# Reshaping a nanobody against an NYN domain-containing protein

We start with a 113-residue nanobody that sits across two stretches of its target, an NYN domain-containing protein from Bacteroidales. Everything here is computed rather than measured: we judge each change in binding from the interface of a predicted complex.

Here is the target: MNTENKSIGLFIDGGYFAKINESLEEQLSLNIEISPFFKFIREEIAREHDIPLNACYITESHYFRGRYRVNDANNKHLLFSERKFEDSLIENDVIFHYKHLREIQKQGSLTVIEKGIDVWFALEAYELSLFRKFDYVVLITGDADHEMLIKKLKALKIHVILLTWDLSSESSTAKLLREEACTHLELGEYMKEDKELLKKICRSK

And here is the starting nanobody: DVQLQASGGGSVQAGGSLRLSCVASQNVFSTNVAGWYRQVPGSQRERVALIWNDIELFAGSVEGRFTISRDNAKNSIYLQMNNLKPEDSAVYYCRAYAGRVYWGQGTQVTVSS

Here is the predicted structure of the unmutated complex.
Amino acid sequence: MNTENKSIGLFIDGGYFAKINESLEEQLSLNIEISPFFKFIREEIAREHDIPLNACYITESHYFRGRYRVNDANNKHLLFSERKFEDSLIENDVIFHYKHLREIQKQGSLTVIEKGIDVWFALEAYELSLFRKFDYVVLITGDADHEMLIKKLKALKIHVILLTWDLSSESSTAKLLREEACTHLELGEYMKEDKELLKKICRSK
Amino acid sequence: DVQLQASGGGSVQAGGSLRLSCVASQNVFSTNVAGWYRQVPGSQRERVALIWNDIELFAGSVEGRFTISRDNAKNSIYLQMNNLKPEDSAVYYCRAYAGRVYWGQGTQVTVSS
């Protein structure tokens, strides 16, 4: 057999992904539909790398996020939103990695801190990639702190795809992060050339 | 600060047509998400149609009946509403997103059976 199956490991920075969804909802009244979104990712990698689609699979998907505490008065609405979104992820076999969020009062205002998730994301993504030996890793993040993760994954001979979605004229992915990735799939630019992207991977809210 | 003025509402019998216009105080429609929402009393505003670059998005209930267009020279967007139904009766608001949401004042559309 000259064609071998190619495996994709998908790693989602939940804080970043939540911001994308919030921006889509606020600007366009749309939300990402997980199954079509994963299908798009698989198809795009297969197309860009000349892989038969029936030989190109997302074999694992991982989602990393802080989780709001139940019964906090400010968090009931947010918990409901997270649960509905989580149901969509579960239906698509996404493996969840949770850490409880801490609330800290600073200068008379309440601040929710999502601390340590970026380190956890990097450690799990590297460890799983080492043992699973993915051919491709898709990182959905914009955080510059993940430049070293990309370097380490490349050292494992993995083709690292950075997936971002800039929906604001002021938002941009950190230069070092996008320069270190093997491929940068920026959906804000992609949608300018594929007018059907939103209809393909999003649904009306 | 952006100001939006909507106009063109009115009363029409079912099956009729109306055209809504929205004029902006500055050039916001050429590069930003813009379009139309509607609201029935007691409900939240719902998306009717949006335009962004060459992408057009419609609510399922109006797709095929409504069209949206933009005239950048006049800082305007338009909603052409054809084959109107009583359930299209609502206050229609134009909207632009340019760093934040901007709303126009509503214009009433009433479709009688």
């Amino acid at each position: 057999m000259n064609t071998e199956n190619k495996s994709i490991g998908l790693f989602i920075d939940g804080g970043y992904f939540a911001k994308i969804n919030e921006s889509l909802e606020e600007q366009l009244s749309l939300n990402i539909e997980i199954s079509p979104f994963f299908k798009f990712i698989r198809e795009e990698i297969a197309r860009e790398h000349d892989i038969p689609l029936n030989a190109c699979y997302i074999t694992e998907s991982h989602y990393f996020r802080g989780r709001y505490r139940v019964n906090d008065a400010n968090n009931k609405h947010l918990l409901f939103s997270e649960r509905k979104f989580e149901d969509s992820l579960i239906e698509n076999d996404v493996i969840f990695h949770y850490k409880h969020l801490r609330e800290i009062q600073k200068q008379g205002s309440l601040t929710v801190i999502e601390k340590g998730i970026d380190v956890w994301f990097a450690l799990e993504a590297y460890e799983l990639s080492l043992f699973r030996k993915f051919d491709y890793v898709v990182l959905i993040t914009g955080d510059a702190d993940h430049e070293m993760l990309i370097k380490k994954l490349k050292a494992l001979k993995i083709h690292v795809i950075l997936l971002t979605w800039d929906l604001s004229s002021e938002s941009s992915t950190a230069k070092l992060l996008r320069e270190e990735a093997c491929t940068h799939l920026e959906l804000g630019e992609y949608m300018k050339e594929d007018k059907e992207l939103l209809k393909k991977i999003c649904r009306s809210k | 600060d952006v100001q939006l003025q909507a106009s063109g509402g009115g009363s029409v019998q079912a099956g009729g047509s109306l055209r809504l216009s929205c004029v902006a105080s500055q050039n916001v429609f050429s590069t930003n998400v813009a379009g139309w929402y509607r609201q029935v009393p007691g409900s939240q505003r719902e998306r009717v149609a949006l335009i962004w670059n060459d992408i057009e998005l419609f609510a399922g209930s109006v797709e095929g009946r409504f069209t949206i267009s933009r005239d950048n020279a006049k800082n305007s967007i338009y909603l052409q509403m054809n084959n109107l139904k009583p359930e299209d009766s609502a206050v229609y608001y134009c909207r632009a997103y340019a760093g934040r949401v901007y709303w126009g004042q509503g214009t009433q559309v009433t479709v009688s059976s």

Numbering runs sequentially along each chain, with no antibody scheme.

The first target stretch runs from E26 to L30. The binder's V33 in CDR1 and L50 and L57 in CDR2 gather around target L28. From CDR3, Y97 lies against target E26 and Q27, while R95 hydrogen-bonds to their backbone. The framework joins in, with Y37 bonding to target S29, and R47 to target S204 and the backbone of L28. At the second stretch, the binder's W52 and I55 meet target M191, and L57 reaches target L198.

Each variant is built on the best design so far, which we call the working design, and compared with it.

## 1. A34→V

From what the model says, A34→V likely enhances binding. This CDR1 position makes no lasting target contact with either side chain, but binder W52 gains a contact with target L198. Perhaps the larger valine adjusts the packing beneath the binding loops. We keep V34.

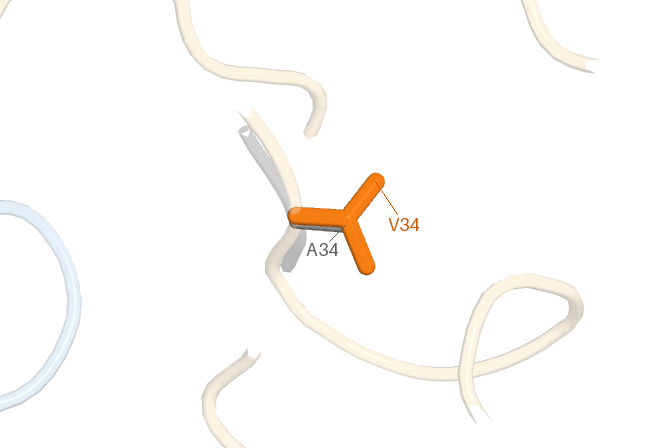
A34→V, with the old side chain gray and the new one orange; target residues, blue in these close-ups, are too distant to appear here. Dashes in these pictures mark polar contacts in a single prediction; the text follows the consensus of the predictions, so the two can differ.

## 2. W52→F and I55→W

With W52→F and I55→W, both in CDR2, the modelled binder appears to bind far less tightly. Binder W52 touches target L28, L167, M191 and L198 and hydrogen-bonds to the L167 backbone, while binder I55 rests on target M191. Shrinking one and enlarging the other leaves no reliable placement, and we cannot divide the blame.

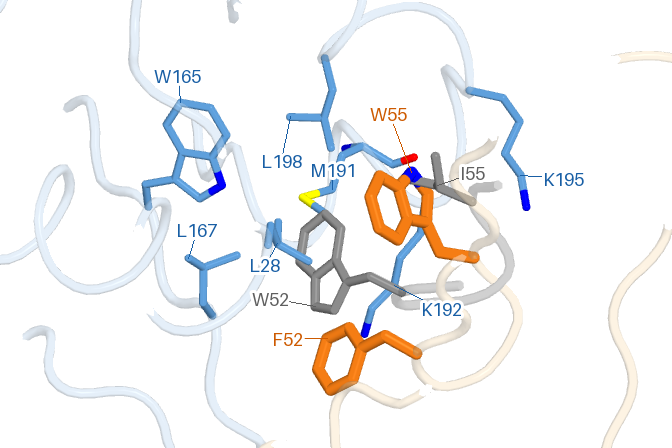
W52→F and I55→W among target L28, W165, L167, M191, K192, K195 and L198.

## 3. W52→I and Y97→H

With W52→I and Y97→H, the predicted hold on the target loosens greatly. Isoleucine lacks tryptophan's broad ring and hydrogen-bond donor, and histidine has less reach than the tyrosine that bonds to target E26. Either loss could matter, but the complex is too uncertain to tell us.

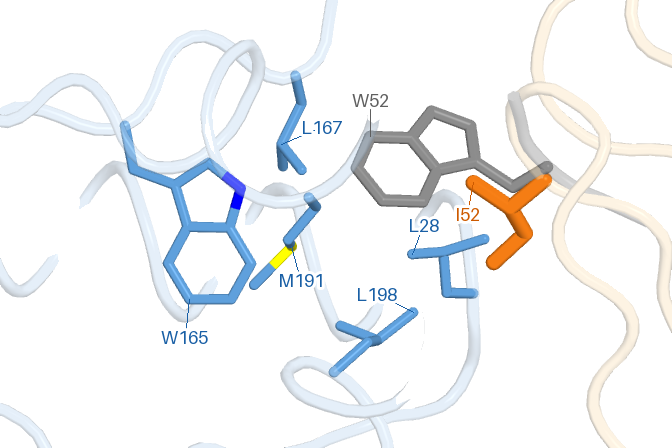
W52→I, laid onto the earlier design's pose, beside target L28, W165, L167, M191 and L198.

## 4. I55→A

The computed interface for I55→A is likely far worse than that of the working design. Isoleucine leans on target M191, whereas with alanine the binder finds no convincing position. A lone methyl group is probably too small to cover that hydrophobic surface.

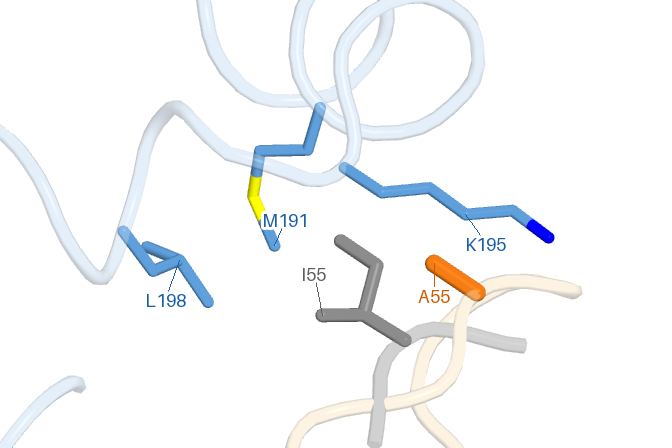
I55→A beside target M191, K195 and L198.

## 5. F58→Y

For F58→Y, we expect essentially no effect on affinity. Neither ring at this CDR2 position steadily engages the target, so the added hydroxyl presumably has little to do. Binder I55 picks up target L198 without a clear benefit, and F58 stays.

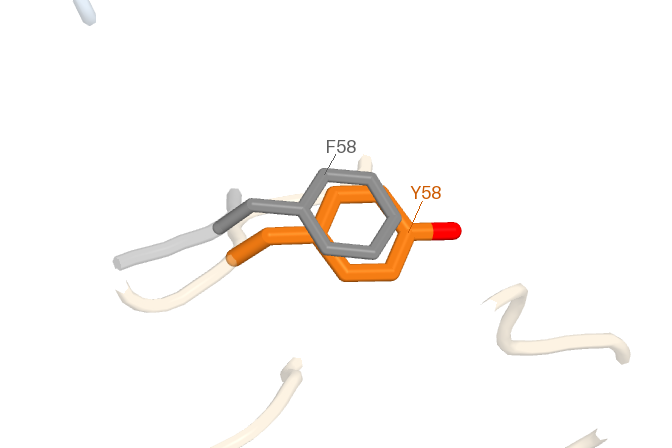
F58→Y, with no target residue near enough to be drawn.

## 6. L57→M

The L57→M variant's affinity is estimated to be far lower than that of the working design. This CDR2 leucine spans target L28 and L198, linking the two stretches. With methionine, no dependable arrangement emerges, which suggests that leucine's branched shape matters as well as its hydrophobicity.

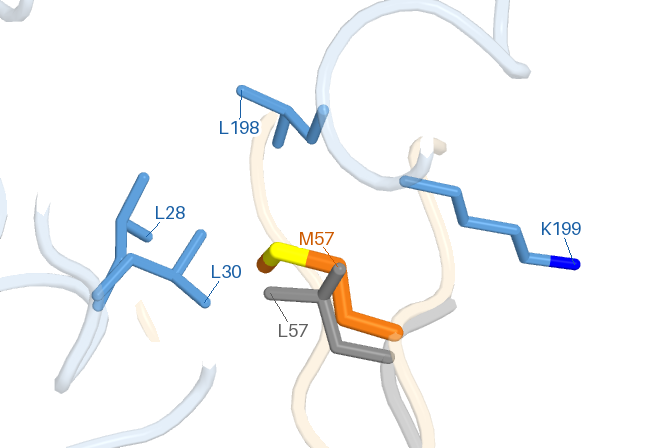
L57→M near target L28, L30, L198 and K199.

## 7. V33→I

According to the model, V33→I likely diminishes binding a great deal. Both side chains touch target Q27 and L28, and the losses come elsewhere. Binder W52 parts from target L167 and L198, and binder Y97 loses its hydrogen bond to target E26. One extra carbon in CDR1 may be enough to nudge the binder out of position.

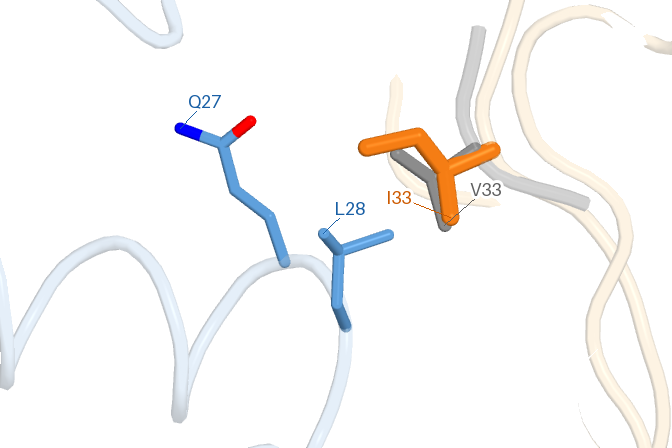
V33→I against target Q27 and L28.

## 8. V33→M and L50→M

With V33→M and L50→M, the binder is predicted to bind much less tightly. Both original residues touch target L28, and the variant cannot be placed with confidence. Longer, more flexible chains may fit poorly around that leucine, though we cannot separate the two replacements.

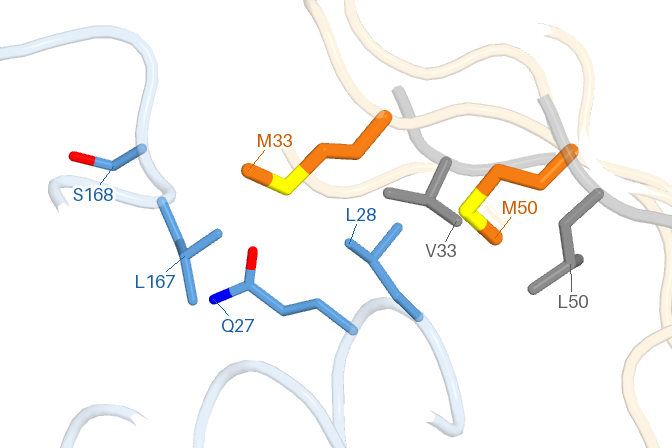
V33→M and L50→M with target Q27, L28, L167 and S168.

## 9. W52→Y

With W52→Y, the modelled hold on the target tightens. Tyrosine keeps the contacts with target L28 and L167, gives up M191 and L198, and trades the bond to the L167 backbone for one to target W165. Meanwhile, binder I55 gains target L198, and binder Y97 loses its bond to target E26. A smaller ring with a polar tip may suit this patch, where hydrogen-bond partners border hydrophobic side chains. Y52 joins V34 in the working design.

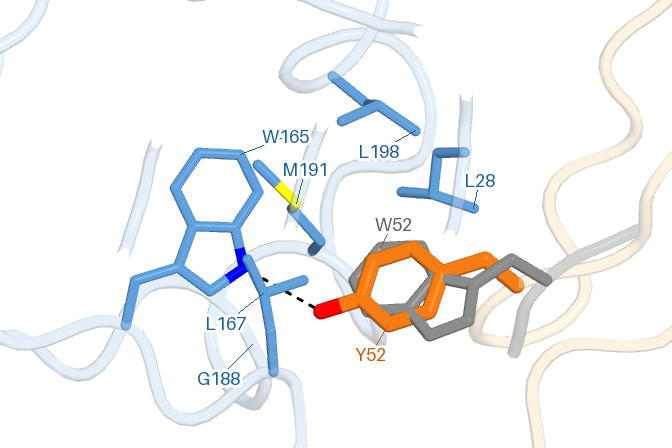
W52→Y among target L28, W165, L167, G188, M191 and L198.

## 10. L50→F and E56→Q

The predicted interface for L50→F with E56→Q is likely much poorer than the working design's. Phenylalanine still meets target L28, and glutamine drops the glutamate's faint contact with target K199. Crowding or a lost charge attraction could contribute, but these small contact changes in CDR2 do not explain so large a fall.

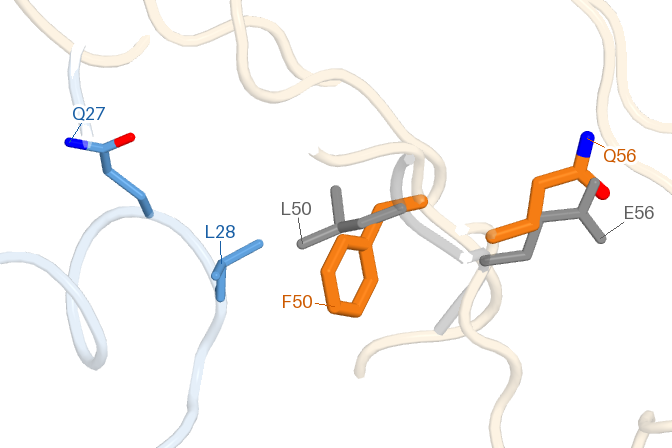
L50→F and E56→Q, shown with target Q27 and L28.

## 11. Y52→F and Y97→H

The expected effect of Y52→F with Y97→H on affinity is strongly detrimental. Without its hydroxyl, binder residue 52 loses the bond to target W165, and it exchanges target L167 for M191 and L198. Binder H97 still lies on target E26 and Q27, even bonding to E26. Elsewhere, the binder's N53, I55 and L57 lose their links to target G188, L198 and K199, respectively. That hints at a disturbed CDR2, although neither replacement is isolated.

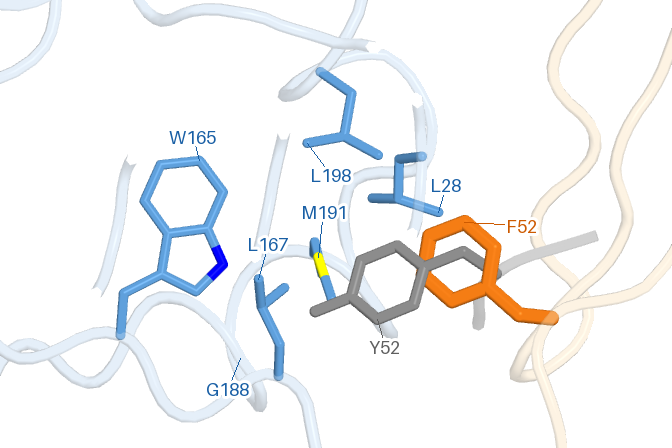
Y52→F with target L28, W165, L167, G188, M191 and L198.

## 12. L50→Y

We estimate the L50→Y variant's affinity to be far below the working design's. Leucine sits against target L28, while tyrosine yields no trustworthy complex. A large ring with a polar end is probably hard to accommodate at this hydrophobic contact.

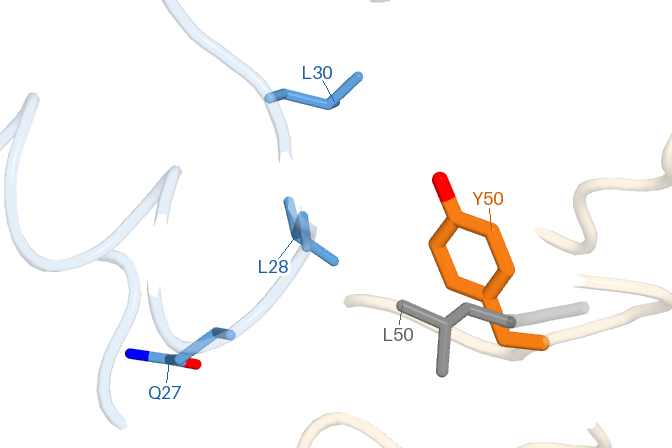
L50→Y near target Q27, L28 and L30.

## 13. R95→H

The model says that R95→H likely weakens binding sharply. The CDR3 arginine lies along target Q27 and hydrogen-bonds to the backbone of E26 and Q27. With histidine, the binder's placement becomes uncertain. The shorter side chain plausibly cannot reach the same backbone oxygens.

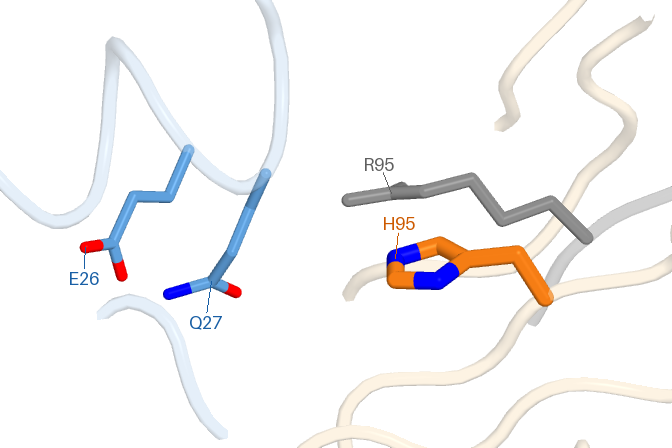
R95→H beside target E26 and Q27.

## 14. Y52→F and Y97→R

With Y52→F and Y97→R, the binder appears in the prediction to bind far more loosely. We remove the hydroxyl that bonds to target W165 and the ring that covers target E26 and Q27. Arginine could in principle pair with that glutamate, but there is no settled complex to show it, or to say which replacement costs more.

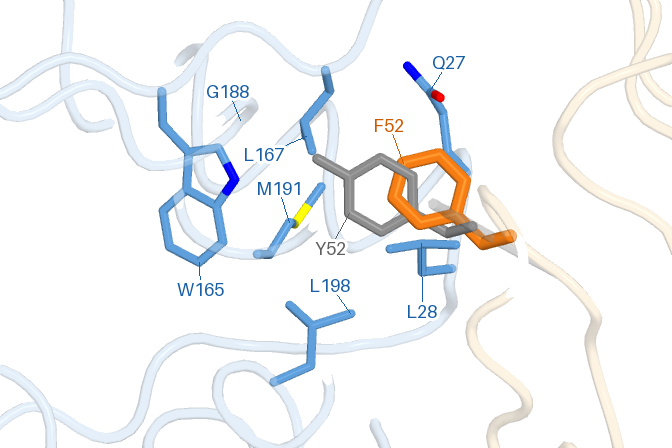
Y52→F amid target Q27, L28, W165, L167, G188, M191 and L198.

## 15. V33→P and N53→L

With V33→P and N53→L, the computed grip on the target tightens. Proline keeps valine's contacts with target Q27 and L28 and may stiffen CDR1. In CDR2, asparagine touches target K192 and makes hydrogen bonds with G188 and K195; leucine instead lies against target M191 and K192. Binder Y52 also gains target M191, while losing its bond to W165 and its packing against L167.

Better burial of the target methionine could outweigh the lost bonds, but the credit belongs to the pair. We carry both forward.

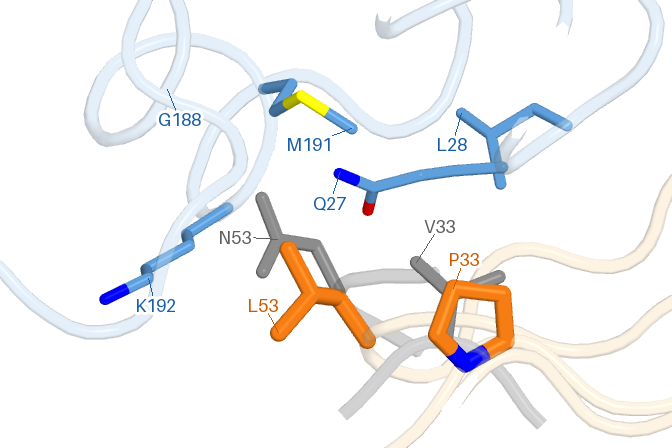
V33→P and N53→L with target Q27, L28, G188, M191 and K192.

## 16. Y97→T

For Y97→T, the modelled interface is likely far worse than the working design's. Tyrosine covers target E26 and Q27, whereas threonine makes no consistent contact. Binder R47 gains packing on target S29, and binder L57 swaps target K199 for L28, but these shifts apparently cannot make up for the missing ring.

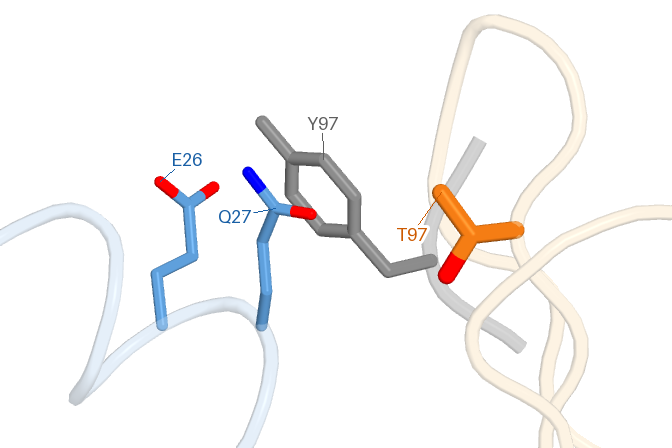
Y97→T beside target E26 and Q27.

## 17. I55→V

The predicted effect of I55→V on affinity is detrimental. Isoleucine now touches target M191, K195 and L198, and valine retains only K195. Being one carbon shorter seems to cost it both hydrophobic partners, so we keep I55.

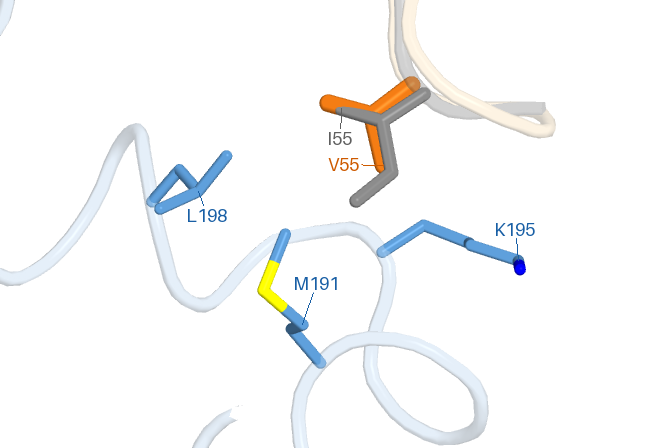
I55→V next to target M191, K195 and L198.

## 18. D54→E

The D54→E variant's affinity is estimated to be close to that of the working design. This CDR2 aspartate only grazes target K195, and the longer glutamate settles against it. The charge is unchanged and the extra contact seems to add little, so D54 stays.

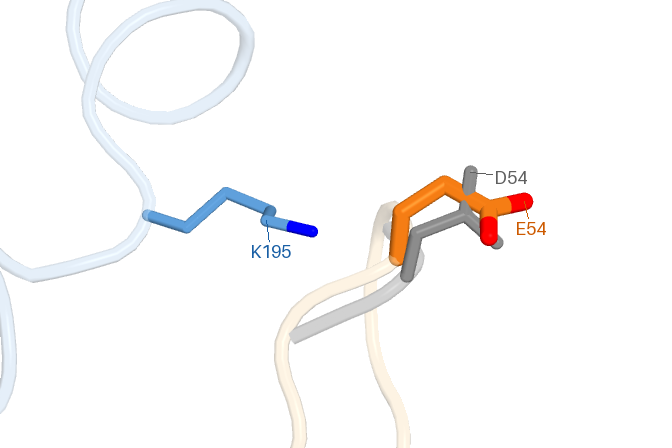
D54→E beside target K195.

## What this target wants

Our best design carries V33→P, A34→V, W52→Y and N53→L: DVQLQASGGGSVQAGGSLRLSCVASQNVFSTNPVGWYRQVPGSQRERVALIYLDIELFAGSVEGRFTISRDNAKNSIYLQMNNLKPEDSAVYYCRAYAGRVYWGQGTQVTVSS

It is predicted to bind far better than the start, with moderate confidence in its interface.

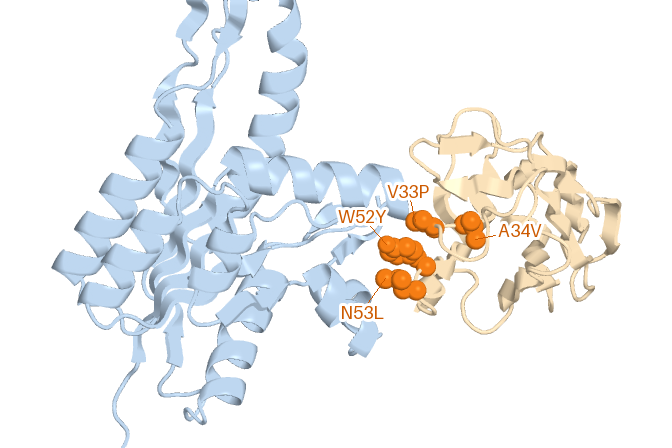
The final complex, with the target pale blue, the binder pale orange and side chains that differ from the start as orange spheres.

Around target L28, the predictions favor closely fitted hydrophobic side chains: proline or valine at binder position 33 and leucine at 50. They also favor leucine at 57, which ends up against target L30 and K199. At target E26 and Q27, they favor the long reach of binder R95 and the ring of Y97. Framework Y37 and R47 supply further hydrogen bonds, though we never vary them.

Around target M191, the preferred binder residues are Y52, L53 and I55, remembering that L53 is only tested together with P33. Tyrosine offers both packing and a hydrogen bond, which in the final design goes to the backbone of target L167. Away from the contacts, binder V34 is favored over alanine.

The predictions argue against extra bulk at binder positions 33 and 50, methionine at 57, and smaller side chains at 55, 95 and 97. Phenylalanine and isoleucine at 52 also fare badly, though always alongside another replacement. On this modelled surface, even a single carbon added or removed can spoil the fit.